# Substitutions in a nanobody designed against a cAMP phosphodiesterase

The target was a cAMP phosphodiesterase from Cyanophyceae.

Target sequence: MVGGTVAGFRPQGLVFVPRPFPARLAAVLVGTLSLAPLPSLAQAAAAAKPASMELMNDLSLAAAVNTCELAVESKVPVQSAVLSTAKAITYVVTSRYGGQIGNTTKLQPEQIANGAIIQTVARVKQGCYGKLNATDKKFVDEVMADFEKQVKAQGKKK

Starting nanobody (VHH), numbered sequentially: EVQLVESGGGLVQPGGSLRLSCAASGFTFSIRAMSWVRQAPGKGLEWIGRIGQDGSTSYNPSLESLVTISRDNSKNTLYLQMNSLRAEDTATYYCARHFLLGGSNPLEDIAYWGQGTTVTVSS

Predicted complex (target, then binder):
Amino acid sequence: MVGGTVAGFRPQGLVFVPRPFPARLAAVLVGTLSLAPLPSLAQAAAAAKPASMELMNDLSLAAAVNTCELAVESKVPVQSAVLSTAKAITYVVTSRYGGQIGNTTKLQPEQIANGAIIQTVARVKQGCYGKLNATDKKFVDEVMADFEKQVKAQGKKK
Amino acid sequence: EVQLVESGGGLVQPGGSLRLSCAASGFTFSIRAMSWVRQAPGKGLEWIGRIGQDGSTSYNPSLESLVTISRDNSKNTLYLQMNSLRAEDTATYYCARHFLLGGSNPLEDIAYWGQGTTVTVSS
């Protein structure tokens, strides 16, 4: 068996996923459950709680791991990967957590995205930075230097 | 090295229109919120408005009907369209780049300033 790469290829909604709902079967199940609408139950279940800091730490870690793999293995620019994952994190916080993180008031989507960019880039700097090309290193350094400048400026005001 | 270079200033008659441009370089323009700020002779800084990385805008309420901010990320350029100009709009107009994280005061969130371009509204 050509199992080296295939054996490492886990069934997660791909060709060999024995547990995934087939598209037709999943559509039927979702369709029947959706067509028997329980909007009051879904609304009650979706009553937003703020995203925990633990959740945000895990999301930024996943974003950084993904960014590093794309940049190192596939030569996708770090900027492109970070912006894409920041949009994903923003979607989760706004759609599932009322736009709130920890004890904050409701954040605007741009605020969530910008925080995600900084956290993800900070983790990229701690992780795969040494393997990045010059352009990607410059982007990472730009984001971190700007954040450090802002922290210093805000600290002086307080 | 961050550079913000404004252009398009000059003399314009009352009631006229003007479009200012700001050429940005030395940073990743597409992820930065940008602002326009003006300073009339002998006066303090007056924030005009802000445009986010997603194109969303917010304006100084006193100027909102007179100005439009736009951006072109493919050209690294910020624009200010001004209409129905008055003598009191005579000022130096600055392009400004925000820190990535915003705060509550637009002027306090500005990390870099351009050199400015002068607009004179005179009959």

All structures and outcomes were predicted computationally, without experimental confirmation.

## Trial 1

For the variant combining R to H at position 32 with L to Y at position 101, predicted binding remained essentially unchanged. R32 had formed salt bridges with target E142 and D146, which histidine only grazed. Y101 kept leucine's packing against target N114 and I118 and its backbone hydrogen bond to Q150, while trading F147 for G115. The substitutions may have been individually neutral or offset each other. The starting design remained the template, the best design so far.

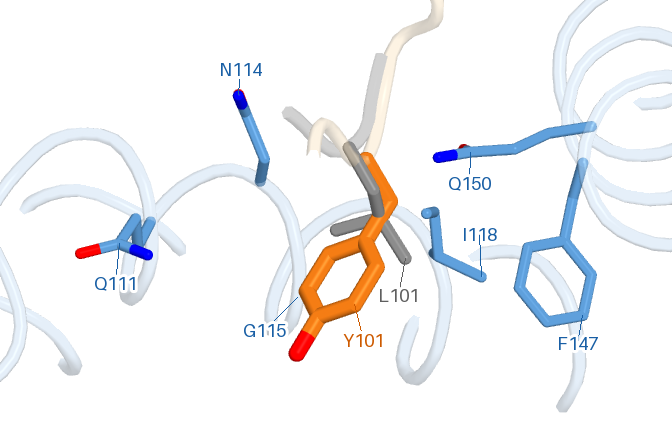
L to Y at position 101, with the old side chain gray, the new one orange, and target N114, G115, I118 and F147 blue. Dashes in these pictures mark polar contacts in a single prediction; the description keeps to bonds found in a majority of the models.

## Trial 2

For the binder carrying L to G at position 101, modelled association was disfavored relative to the template. Leucine had rested against target N114, I118 and F147, whereas the variant could not be placed reliably. This partly hydrophobic patch probably needed a substantial side chain.

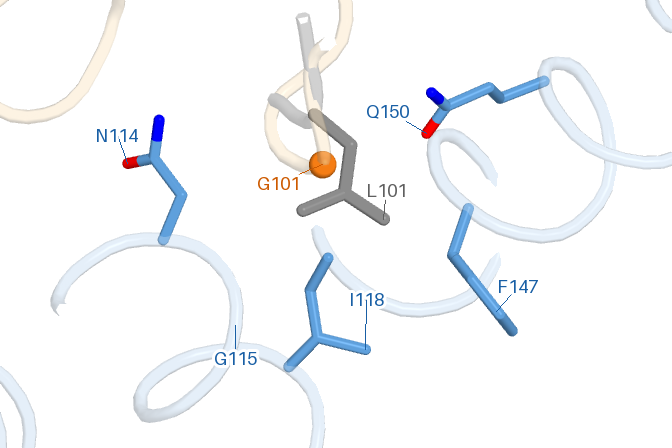
L to G at position 101, beside target N114, I118 and F147.

## Trial 3

With S to Y at position 56, computed binding came out about equal to that of the template, which was retained. Serine had only brushed target E110, and tyrosine made no lasting contact, suggesting a peripheral position.

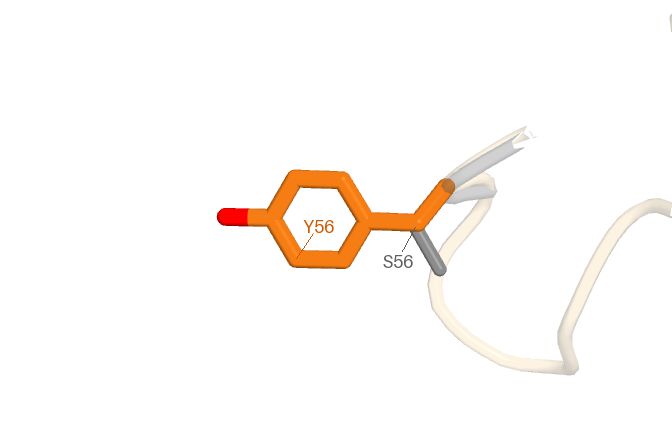
S to Y at position 56, with the old binder superimposed on the new pose and no target residue near enough to draw.

## Trial 4

The variant with L to G at position 101 and A to D at position 111 was predicted to bind worse. The leucine side chain was again removed, and an uncertain pose left the fate of A111's backbone hydrogen bond to target K149 unknown. Because G101 was unfavorable alone, aspartate's effect could not be judged.

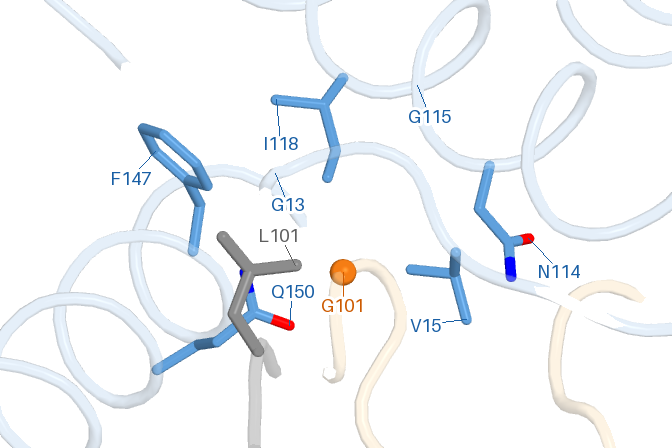
L to G at position 101, with target N114, I118, F147 and Q150.

## Trial 5

With R to N at position 32, the binder was expected to underperform the template. Arginine had paired with target E142 and D146, and no dependable pose emerged without it. The short, neutral amide presumably offered neither charge pairing nor enough packing surface to compensate.

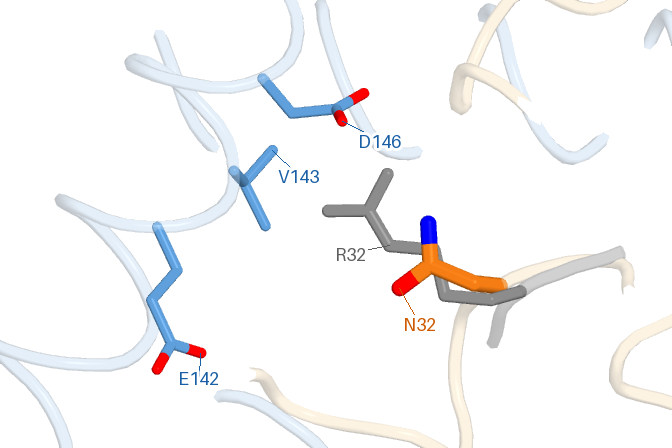
R to N at position 32, near target E142, V143 and D146.

## Trial 6

For the variant with F to Y at position 99 and L to T at position 101, predicted binding deteriorated. F99 had lain against target K149 and Q150, and L101 against N114, I118 and F147; the new arrangement was uncertain. Threonine may have been too small and polar for its patch, although the added hydroxyl at position 99 could also have contributed.

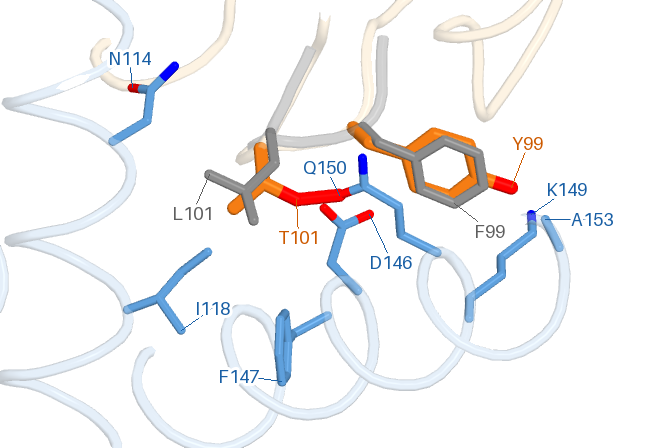
F to Y at position 99 and L to T at position 101, with target I118, F147, K149 and Q150.

## Trial 7

For the binder carrying T to Y at position 28 and L to N at position 100, computed association was less favorable than for the template. T28 had touched target Q79 and F139 and hydrogen-bonded to E142, while L100 had packed against N114 and I118. The variant lacked a well-defined pose. Crowding by tyrosine and lost hydrophobic contact at position 100 were plausible but inseparable causes.

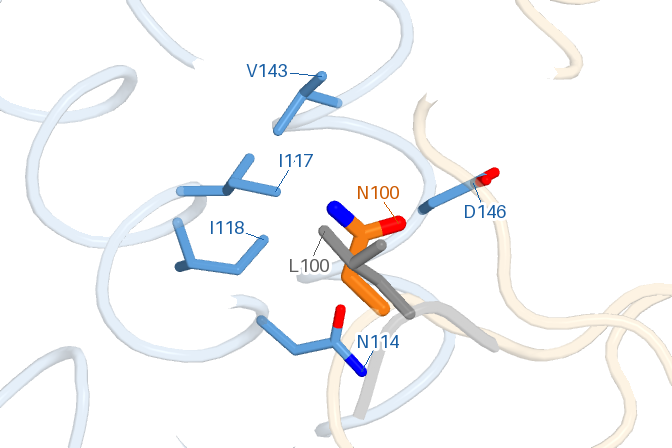
L to N at position 100, among target N114, I118 and D146.

## Trial 8

With L to T at position 101 and A to E at position 111, modelled binding came out weaker than for the template. No trustworthy pose showed what became of the contacts with target I118, F147 and K149. Any attraction between glutamate and K149 was apparently insufficient to rescue a binder with a smaller residue at 101.

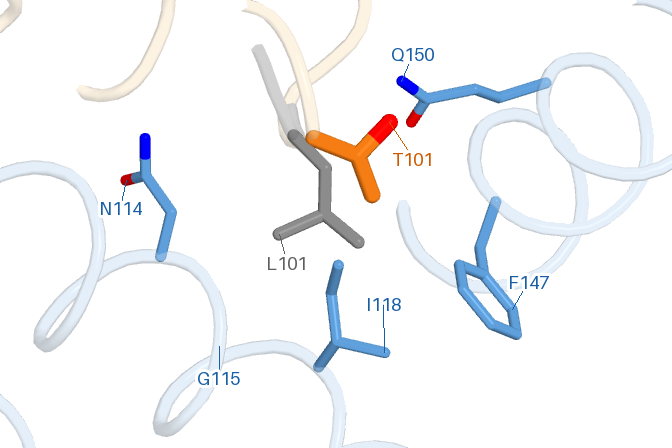
L to T at position 101, with the variant overlaid on the template's pose near target N114, I118 and F147.

## Trial 9

The variant with F to L at position 99 and A to V at position 111 bound worse in the prediction. Both original residues had contacted target K149, and the variant's placement was doubtful. Hydrophobic character was conserved, suggesting that shape mattered at one or both positions. The starting design was still the template.

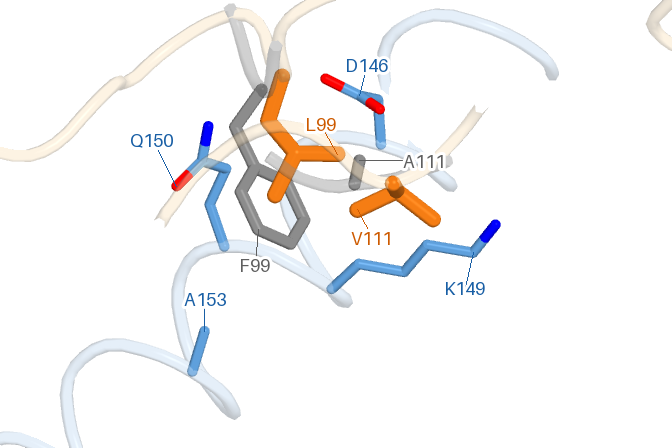
F to L at position 99 and A to V at position 111, beside target D146, K149 and Q150.

## Trial 10

With Q to K at position 53 and S to G at position 104, the binder was predicted to outbind the template. K53 preserved the hydrogen bond to target N114 and added a backbone hydrogen bond to E110, whose negative charge may also have suited lysine. Position 104 made no persistent target contact before or after. Neither substitution was tested alone, and both entered the template.

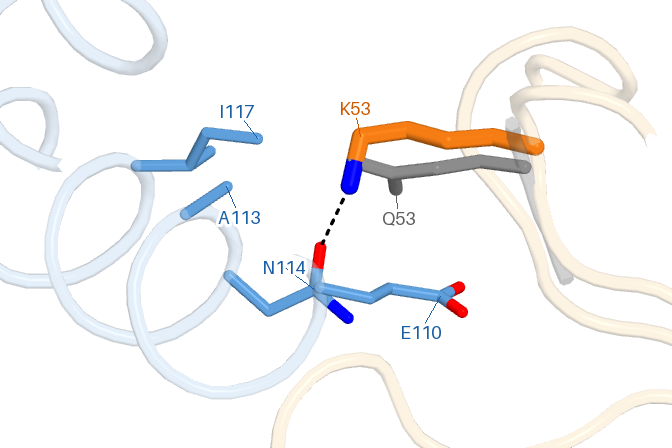
Q to K at position 53, near target E110 and N114.

## Trial 11

For the variant with G to S at position 52, predicted binding improved, and serine was carried forward. Like glycine, it scarcely reached target E110, so direct contact did not explain the gain. However, binder D54 no longer sat close to E110, suggesting relief of repulsion between these acidic residues.

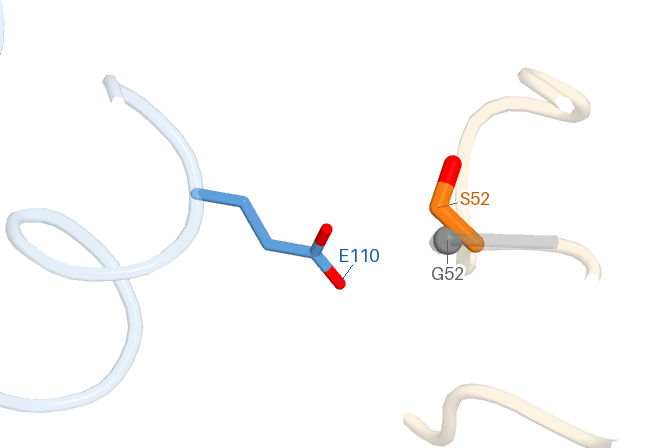
G to S at position 52, with target E110.

## Trial 12

For the binder carrying R to Y at position 32, modelled association was strongly favored, and this variant became the template. In place of arginine's salt bridges, tyrosine hydrogen-bonded to target E142 and packed against E142 and D146. The backbone hydrogen bond to target Q150 also moved from binder L101 to G102. A broad ring with a polar tip apparently suited this acidic helix surface better than a flexible cation, consistent with the poor result for asparagine and the tolerance of histidine alongside Y101.

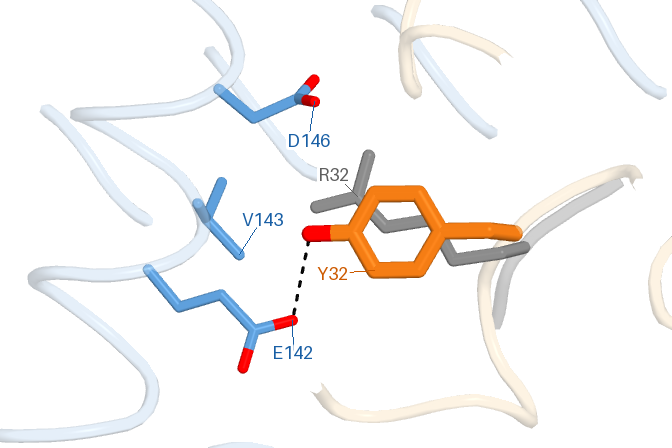
R to Y at position 32, beside target E142, V143 and D146.

## Trial 13

With E to Y at position 108 and Y to K at position 112, computed binding came out far weaker than for the template. E108 had formed a salt bridge with target K157, and Y112 had leaned on K149. The variant could not be positioned with confidence. Loss of the charge pair, or of ring packing with a like charge introduced near K149, could have been responsible.

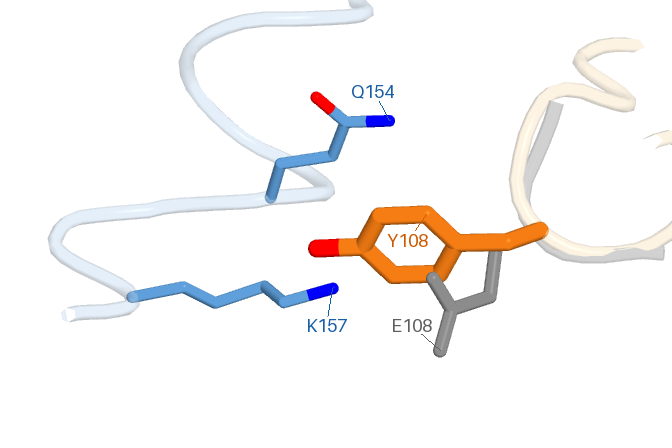
E to Y at position 108, with the variant overlaid on the template's pose near target Q154 and K157.

## Trial 14

The variant with F to G at position 99 was predicted to bind much worse. The ring had covered target K149 and Q150, whereas glycine only skimmed D146 and Q150. The binder shifted, bringing L100 against target D146 and L101 against Q150, while G102 lost its backbone hydrogen bond. The ring thus seemed to help seat the CDR3 loop.

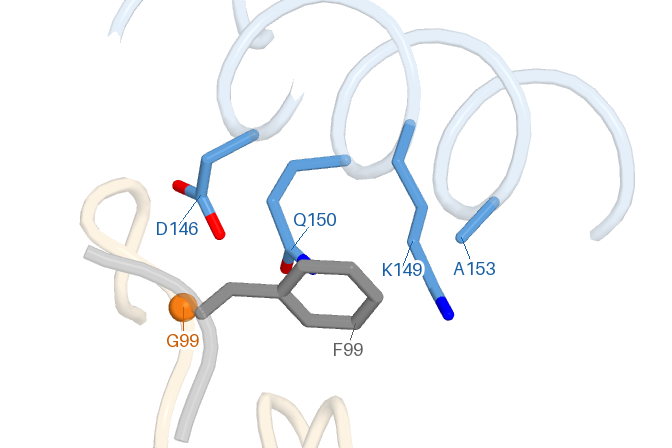
F to G at position 99, with target D146, K149, Q150 and A153.

## Trial 15

With I to W at position 31, the binder was expected to fall far short of the template. Isoleucine had nestled against target L83 and F139. Tryptophan kept F139, reached I117, and packed against and hydrogen-bonded to Q79, but lost L83. The added contacts did not account for the result; a compact side chain may simply have fitted better.

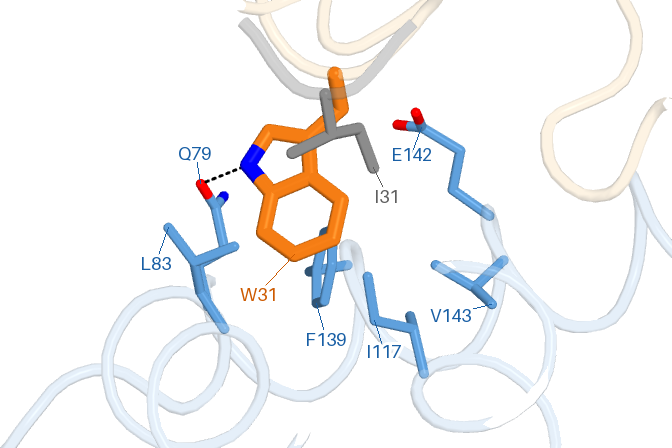
I to W at position 31, among target Q79, L83, I117 and F139.

## Trial 16

For the variant with A to Q at position 111, predicted binding deteriorated sharply. In the template, alanine packed against target K149, whereas glutamine made only marginal contact with K149 and D146. Binder Y112 also exchanged its packing against K149 for a hydrogen bond. The longer side chain probably disturbed a close fit, in keeping with the earlier paired substitutions that enlarged this position.

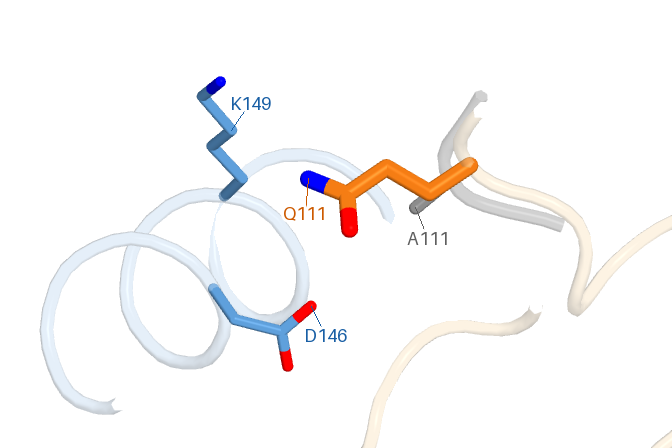
A to Q at position 111, near target D146 and K149.

## Final design and target preferences

The best design arose in trial 12 and was predicted to bind far better than the starting nanobody, with a confidently modelled interface. It carried R to Y at position 32, G to S at position 52, Q to K at position 53 and S to G at position 104.

Final sequence: EVQLVESGGGLVQPGGSLRLSCAASGFTFSIYAMSWVRQAPGKGLEWIGRISKDGSTSYNPSLESLVTISRDNSKNTLYLQMNSLRAEDTATYYCARHFLLGGGNPLEDIAYWGQGTTVTVSS

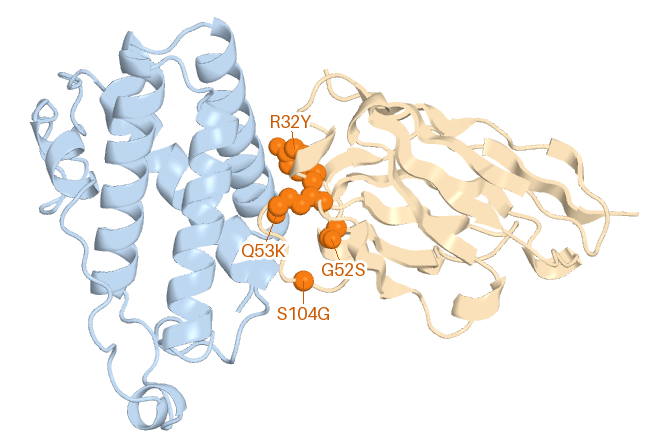
The final complex, with the target pale blue, the binder pale orange, and side chains differing from the start as orange spheres.

The predictions favored close packing against the target's helices. In CDR1, this meant compact, hydrophobic I31 against target L83 and F139, and aromatic, hydrogen-bonding Y32 against E142 and D146. In CDR3, it meant aromatic F99 over target K149 and Q150, small A111 beside K149, and sizeable hydrophobic residues at 100 and 101 around I118. Near target E110, the favored binder had S52 and K53, the latter tested only with G104, and kept its own D54 at a distance.

Supporting contacts, not tested individually, included binder T28 with target E142, Y112 with K149, and salt bridges from R50, R97 and E108 to target E110, D146 and K157, respectively. The predictions disfavored glycine at 99 or 101, asparagine at 32, tryptophan at 31, glutamine at 111, and tyrosine at 108 combined with lysine at 112.